Researcher: The target is protein ApaG from Pseudomonadota: MTVTNSKIPEIEIVTVTDYVPQQSDPKNKRFVFYYTITIRNHSPIACQLMSRHWVIIDANRKVEEIYGEGVIGEQPVIAPGGEYQYSSGAVLETEIGTMEGRYFMIVSDASTTDEFEIPIPKFTLTVPRVLH

The starting antibody Fv, numbered sequentially along each chain, is: VH: QVQLVQSGAEVKKPGASVKVSCKASGYTFTDHFINWVRQAPGQGLEWMGWINPDDDYTDYAQKVQGRVTMTADTSTSTAYMDLRSLRSDDTAVYYCARSINSYSSQAFDVWGQGTTVTVSS VL: DIVMTQTPLSLSVTPGQPASISCKSSQSLEDFLGNKLLYWYLQKPGQPPQLLIYEADKRASGVPDRFSGSGSGTDFTLKISRVEAEDVGIYYCMQASVHSYTFGQGTKVEIK

In silico complex, binder last:
Amino acid sequence: MTVTNSKIPEIEIVTVTDYVPQQSDPKNKRFVFYYTITIRNHSPIACQLMSRHWVIIDANRKVEEIYGEGVIGEQPVIAPGGEYQYSSGAVLETEIGTMEGRYFMIVSDASTTDEFEIPIPKFTLTVPRVLH
Amino acid sequence: QVQLVQSGAEVKKPGASVKVSCKASGYTFTDHFINWVRQAPGQGLEWMGWINPDDDYTDYAQKVQGRVTMTADTSTSTAYMDLRSLRSDDTAVYYCARSINSYSSQAFDVWGQGTTVTVSS
Amino acid sequence: DIVMTQTPLSLSVTPGQPASISCKSSQSLEDFLGNKLLYWYLQKPGQPPQLLIYEADKRASGVPDRFSGSGSGTDFTLKISRVEAEDVGIYYCMQASVHSYTFGQGTKVEIK
């Protein structure tokens, strides 16, 4: 599908991250992070999330790419003006890293199915520090 | 062998503070989180928070955020829970519980005997 | 917070008969690593709680095999194949998440 810039549905991506100390093991270079993604459809047309692509980069420049259908086993349809929220996570070997990627979506239309990509802006995964 | 032994019962007035201790033995204290769970009379269990004695990282339940401080003293293998600005609905048995510091489990496998805290005017 | 709902809240069981306790969560308790963040505890009269089942279906050390856990997603079950007198007490399910752990309301099990 080729989509002109003026025809890409307006989709907002909001991310929240948390470090998970109780599932982490710093001595063995295991740092577990959860993230929550909120996807808001500001367009007048229903959109369906079909697949995702993640690029995860740690502090040692180790790159992991993940491609998969759906999110958390679902391919949600997000109504006009609606939103969809899910949580997942990542395991890093370092205390800090970044994630970015794309969602591949379709527009629900009786005559055609147009695919488009929505970028997921880079966000940081970091262990918070407490000094005592 | 593995034990968590808590300090004795406390009677407090509203507005006071209480500090409950939990002394660990039979394992490496810094390898496990210490959780605090309370149980009001005739009620269920309510998680209050945990501390990682290895780095003093803590997380508190929303209901007690701002009133509780959890600390650990690795030289004595003792965890502490300090609850401030006590109210009558803080009357409960307070338990410490060890959770496995494991990336696959959050189980509370060893519990202290409980400390009764009574808040009355 | 994740809401945990246990049913029933009370059971009266003839010795040797089975018992079943349901625990439902307001959100899936499966994490991205495949862990089931669901745990079962028994609080016998006058005692602190004790771990029975971890990760939904794994028996803790020393727990008899008449206890079994099952479930996935939002629906979990604890079964006692043959209730004995020492099984009397209050059974709690617990979920473990990043920001809070919450317990179900408890299920009191009695012998009739």

Modeller: Every structure and outcome here comes from computational prediction, with no experimental measurement behind it.

Researcher: What happens with VH p.Trp50Met and VL p.Asp31Ile?

Modeller: This mutant is predicted to bind worse. It gives up an aromatic ring in CDR-H2 and a negative charge in CDR-L1, but neither it nor the starting antibody is placed reliably on the target, so contacts cannot explain the result.

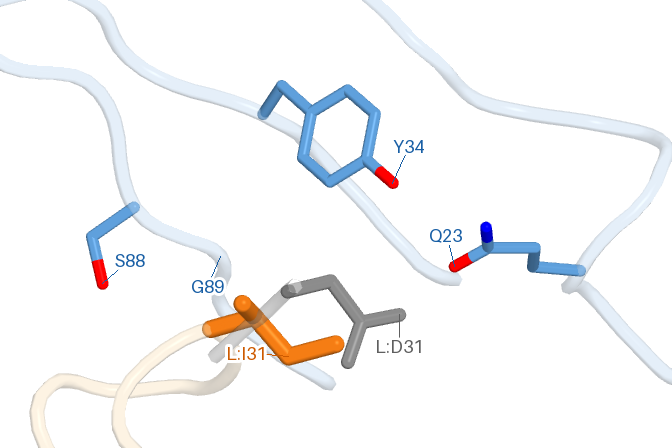
VL p.Asp31Ile, with the old side chain gray, the new one orange, and target residues including Gln23 and Tyr34 blue. Only one of the repeated predictions is pictured each time, with dashes for its possible hydrogen bonds; the text counts only contacts that most of the models share.

Researcher: And VL p.Phe32Leu with VL p.Tyr101Thr?

Modeller: Predicted binding is worse. CDR-L1 and CDR-L3 each trade an aromatic side chain for a smaller one. With the binding geometry still uncertain, the cause stays open.

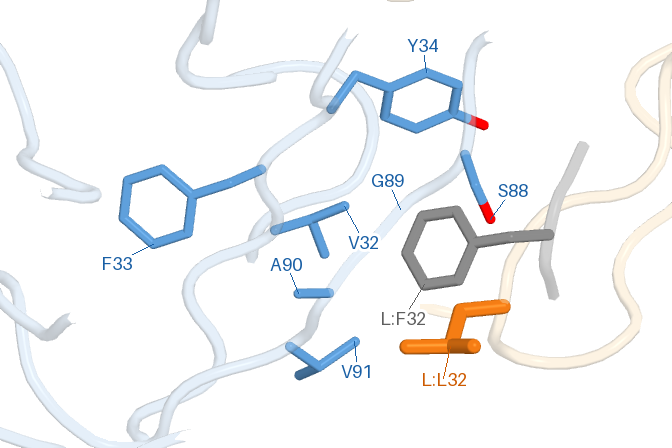
VL p.Phe32Leu beside target Val32, Tyr34 and Val91.

Researcher: How about VH p.Pro53Ala and VH p.Gln106Asp?

Modeller: That pair is also predicted to bind worse. Alanine may loosen CDR-H2, and aspartate adds charge to CDR-H3, but there is no dependable complex against which to check either idea.

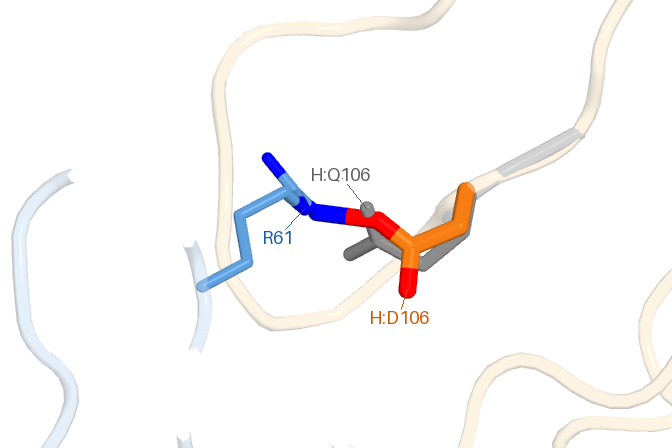
VH p.Gln106Asp near target Arg61, with the old binder laid onto the new pose.

Researcher: What about VH p.Tyr103Thr with VL p.Ser97Asn?

Modeller: This mutant is predicted to bind better and becomes the parent sequence, the baseline for further mutations. A credible pose emerges, in which VH Thr103 rests against target Arg30 and VL Asn97 grazes target Gln22. The smaller threonine may help CDR-H3 settle, although either mutation could be responsible.

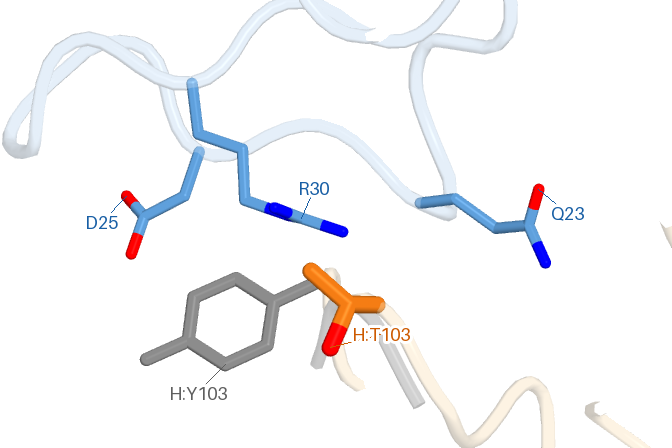
VH p.Tyr103Thr with target Gln23, Asp25 and Arg30.

Researcher: What do VL p.Asp31Gln and VL p.His99Lys do?

Modeller: They make predicted binding far worse. In the parent sequence, VL Asp31 hydrogen-bonds to target Gln23, while VL His99 lies against target Asp18 and hydrogen-bonds to it. The mutant has no reliable pose. Both replacements are polar, so their greater reach may be what suits these bonds poorly.

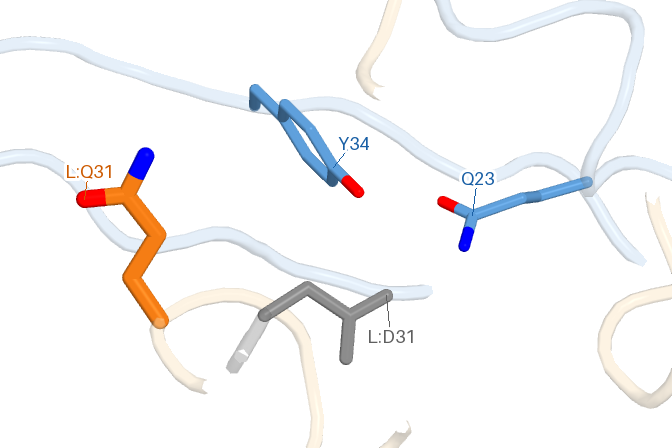
VL p.Asp31Gln overlaid on the earlier pose, near target Gln23 and Tyr34.

Researcher: And VH p.Phe33Thr with VH p.Thr103Glu?

Modeller: The mutant is predicted to bind much worse, and its placement becomes uncertain. It gives up the VH Phe33 ring that covers target Pro21 and Gln22, along with the threonine beside target Arg30. Glutamate could in principle pair with that arginine, but no such benefit is evident.

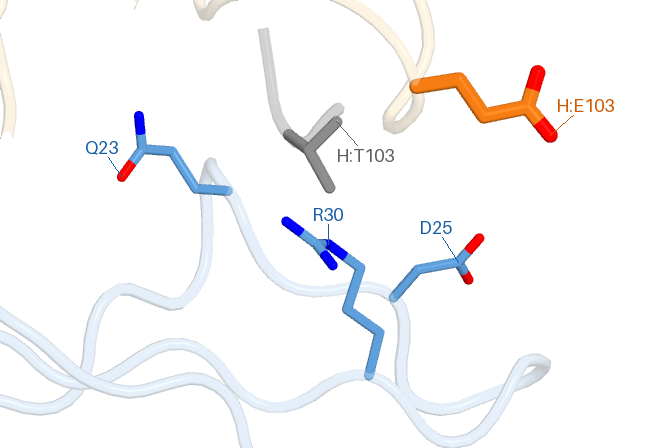
VH p.Thr103Glu overlaid on the earlier pose, near target Gln23, Asp25 and Arg30.

Researcher: What if VH p.Thr103Glu accompanies VL p.Phe32Met?

Modeller: Predicted binding is again far worse, with no settled pose. VL Phe32 normally nestles against target Val32, Tyr34 and the stretch from Ser88 to Val91. Flexible methionine may cover those strands less well than a flat ring, though the glutamate shared with the previous mutant could also explain the loss.

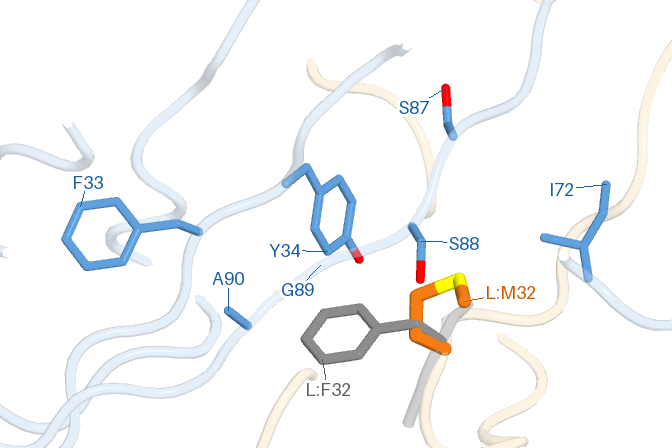
VL p.Phe32Met overlaid on the earlier pose, near target Tyr34, Ser88, Gly89 and Ala90.

Researcher: How do VH p.Asn101Leu and VL p.Leu33Tyr fare?

Modeller: Together they are predicted to bind far worse. VH Asn101 only skims target Pro21, Gln22, Ser24 and Asp25, while VL Leu33 meets target Val91. The mutant cannot be placed with confidence. Leucine may suit the largely polar patch poorly, or tyrosine may crowd the valine.

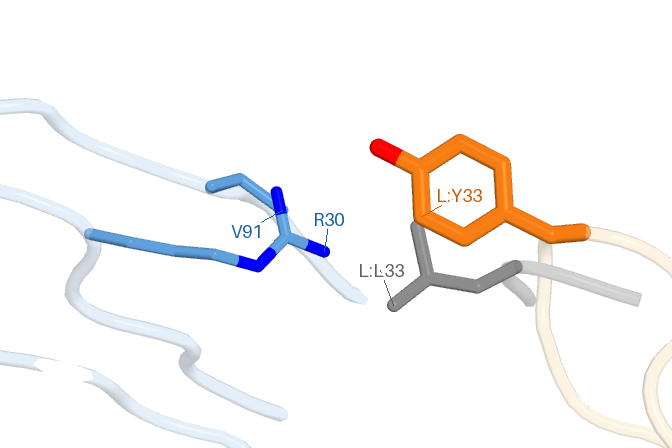
VL p.Leu33Tyr overlaid on the earlier pose, near target Arg30 and Val91.

Researcher: What about VL p.Phe32His and VL p.Val98Gln?

Modeller: Much worse binding is predicted, without a trustworthy pose. Besides the broad contact made by VL Phe32, the parent sequence has VL Val98 against target Val20 and Tyr34, with a backbone hydrogen bond to target Gln22. Both mutations put polar groups at largely nonpolar contacts, a plausible cost.

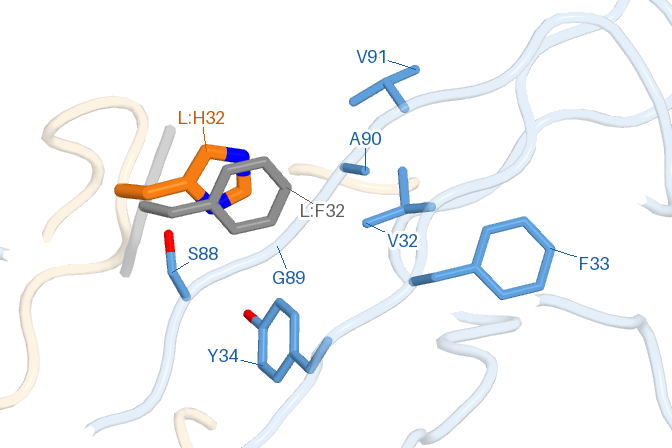
VL p.Phe32His overlaid on the earlier pose, near target Val32, Tyr34 and Val91.

Researcher: And VH p.Tyr57Arg with VL p.Asn35Pro?

Modeller: This one is predicted to bind far worse and lacks a clear pose. Arginine replaces a ring that leans on target Pro21. VL Asn35 makes no consistent target contact, so any harm from proline might come through reshaping CDR-L1.

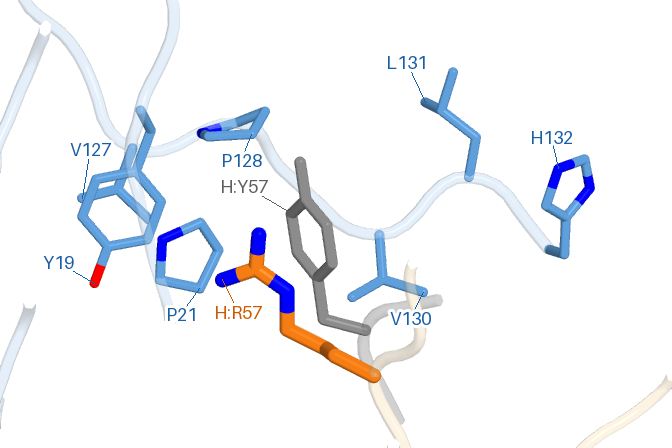
VH p.Tyr57Arg with target Tyr19, Pro21 and Val130.

Researcher: What comes of VH p.Ser99Gln and VL p.Ala96Phe?

Modeller: Predicted binding is far better, and this becomes the parent sequence. Neither old residue touches the target consistently. Now VL Phe96 presses against target Val20, Gln22 and Gln23, and VH Gln99 brushes Gln22. The ring plausibly fills unused space, though its effect is not isolated.

Elsewhere, VH Trp50 gains contact with target Gln22, and VL Val98 with target Asp18. The improvement comes despite VL Val98 losing its backbone hydrogen bond, and VL His99 losing both its bond and its packing with Asp18.

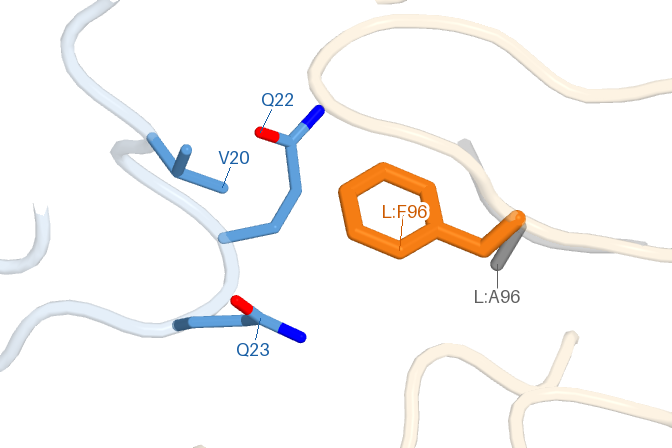
VL p.Ala96Phe with target Val20, Gln22 and Gln23.

Researcher: How about VH p.Phe33Pro and VL p.Leu33Trp?

Modeller: The mutant is predicted to bind much worse, and no dependable pose remains. Proline removes the ring over target Pro21 and Gln22 and may distort CDR-H1. Tryptophan, like tyrosine earlier, may be too bulky where leucine meets target Val91.

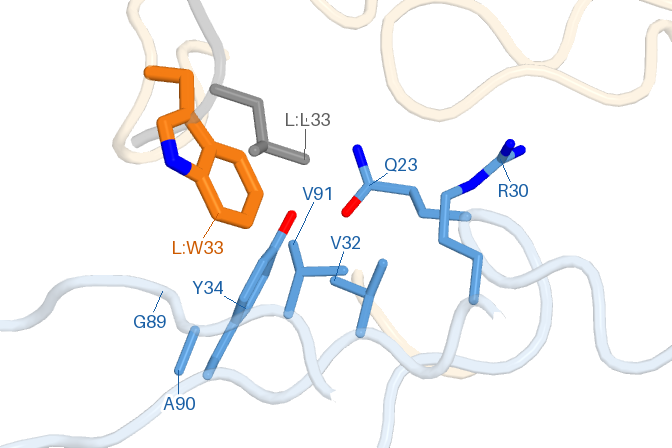
VL p.Leu33Trp with target Arg30, Val32 and Val91.

Researcher: And VH p.Gln99Tyr with VL p.Val98Ile?

Modeller: Far worse binding is expected, with the geometry unresolved. VH Gln99 only just reaches target Gln22, whereas VL Val98 sits against target Asp18 and Tyr34. Both replacements are larger, so crowding at either site is possible.

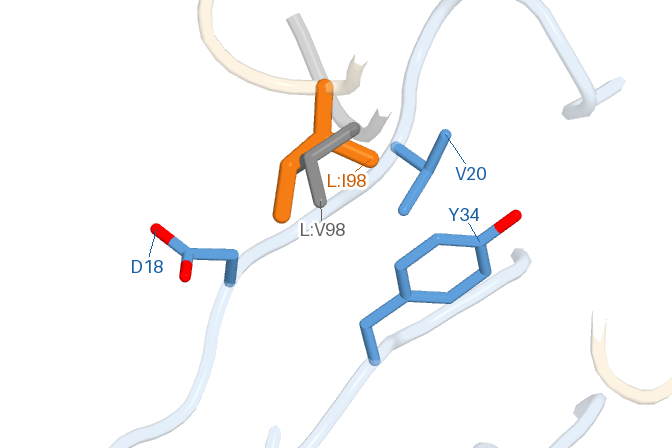
VL p.Val98Ile with target Asp18, Val20 and Tyr34.

Researcher: What do VL p.Leu33Phe and VL p.Asn35His give?

Modeller: They give far worse predicted binding and an uncertain pose. In the parent sequence, VL Leu33 contacts target Val91 and VL Asn35 lightly touches target Gln23. Every aromatic replacement of this leucine accompanies a loss, suggesting a shape preference, but each comes with another mutation.

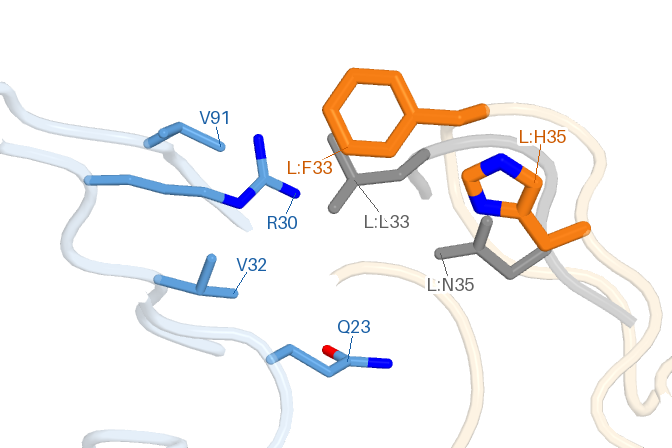
VL p.Leu33Phe and VL p.Asn35His overlaid on the earlier pose, near target Gln23, Arg30, Val32 and Val91.

Researcher: What about VH p.Tyr57Asn and VL p.Val98Pro?

Modeller: This mutant is predicted to bind better and takes over as the parent sequence. VL Pro98 lies against target Val20 and Tyr34, where valine meets Asp18 and Tyr34. VH Asn57 only grazes target Val130, which tyrosine contacts more fully.

VH Asp54 gains a salt bridge to target Lys27, and VL Asp31 gains packing and a hydrogen bond with target Tyr34, while VH Gln106 loses its bond to the backbone of target Gln22. Proline may hold CDR-L3 in a useful shape, but the mutations' effects cannot be separated.

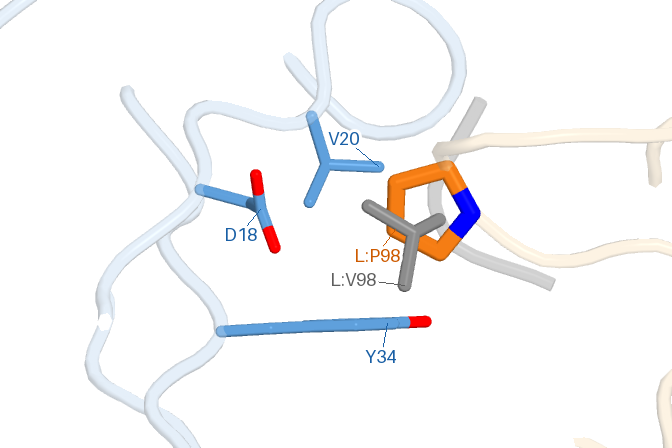
VL p.Val98Pro with target Asp18, Val20 and Tyr34.

Researcher: And VL p.Asn35Thr with VL p.Pro98Trp?

Modeller: Predicted binding is much worse. VL Thr35 loses the light touch on target Gln23. VL Trp98 keeps contact with target Val20 and Tyr34 and also reaches Ser87, but VL Asp31 loses its bond and packing with Tyr34. The large ring may gain its extra contact at its neighbor's expense.

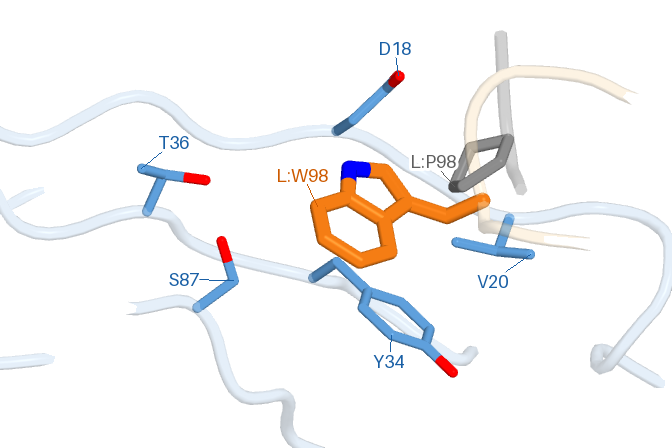
VL p.Pro98Trp with target Val20, Tyr34 and Ser87.

Researcher: How do VH p.Asn57Tyr and VH p.Thr103Tyr fare?

Modeller: Restoring both tyrosines makes predicted binding worse. VH Tyr57 brushes target Pro21 as well as Val130. VH Thr103 contacts target Gln23 and Arg30, whereas tyrosine contacts Asp25 and Arg30 and hydrogen-bonds to Asp25. However, the VH Asp54 salt bridge to target Lys27 disappears, as do the VL Asp31 contacts with target Tyr34. Those losses may outweigh the new bond.

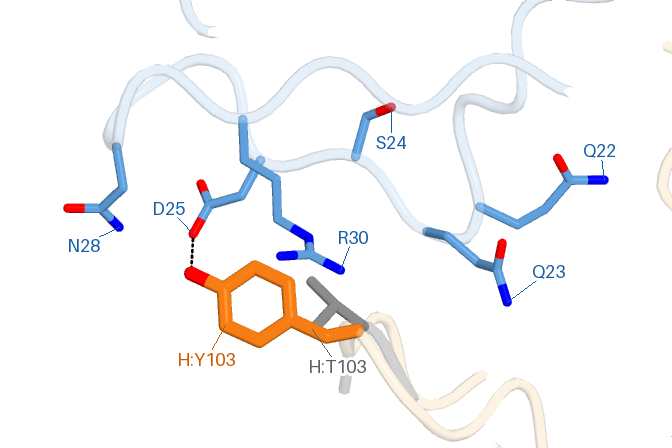
VH p.Thr103Tyr with target Gln23, Asp25 and Arg30.

Researcher: Which sequence ranks best overall?

Modeller: The one carrying VH p.Tyr57Asn, p.Ser99Gln and p.Tyr103Thr with VL p.Ala96Phe, p.Ser97Asn and p.Val98Pro. It has a confidently modelled interface and is predicted to bind far better than the start: VH: QVQLVQSGAEVKKPGASVKVSCKASGYTFTDHFINWVRQAPGQGLEWMGWINPDDDNTDYAQKVQGRVTMTADTSTSTAYMDLRSLRSDDTAVYYCARQINSTSSQAFDVWGQGTTVTVSS VL: DIVMTQTPLSLSVTPGQPASISCKSSQSLEDFLGNKLLYWYLQKPGQPPQLLIYEADKRASGVPDRFSGSGSGTDFTLKISRVEAEDVGIYYCMQFNPHSYTFGQGTKVEIK

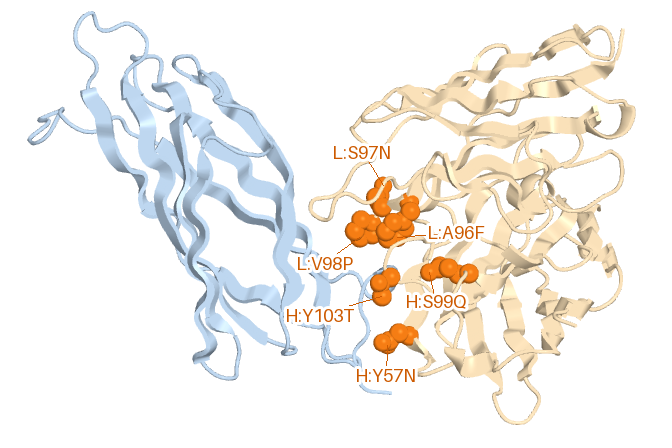
The final complex, with the target pale blue, the binder pale orange and side chains that differ from the start as orange spheres.

Researcher: What does this target want from a binder?

Modeller: The predictions favor nonpolar side chains on the target's strands: VL Phe32 across Val32, Tyr34 and Ser88 to Val91, VL Leu33 on Val91, and compact VL Pro98 on Val20 and Tyr34. Around the target's short helix, Pro21 to Gln23, they favor the rings of VL Phe96, VH Phe33 and VH Trp50, supported by VH Gln106 and by small, neutral VH Thr103, which also meets target Arg30.

Polar partners complete the modelled interface: VH Asp54 with target Lys27, VL Asp31 with target Gln23 and Tyr34, and VL His99, which hydrogen-bonds to target Asp18 in the final complex.

The predictions disfavor replacing VL Phe32 or VH Phe33, aromatics at VL 33, side chains larger than valine at VL 98, and glutamate or tyrosine at VH 103. Since every mutant pairs two mutations, each of these preferences remains an inference.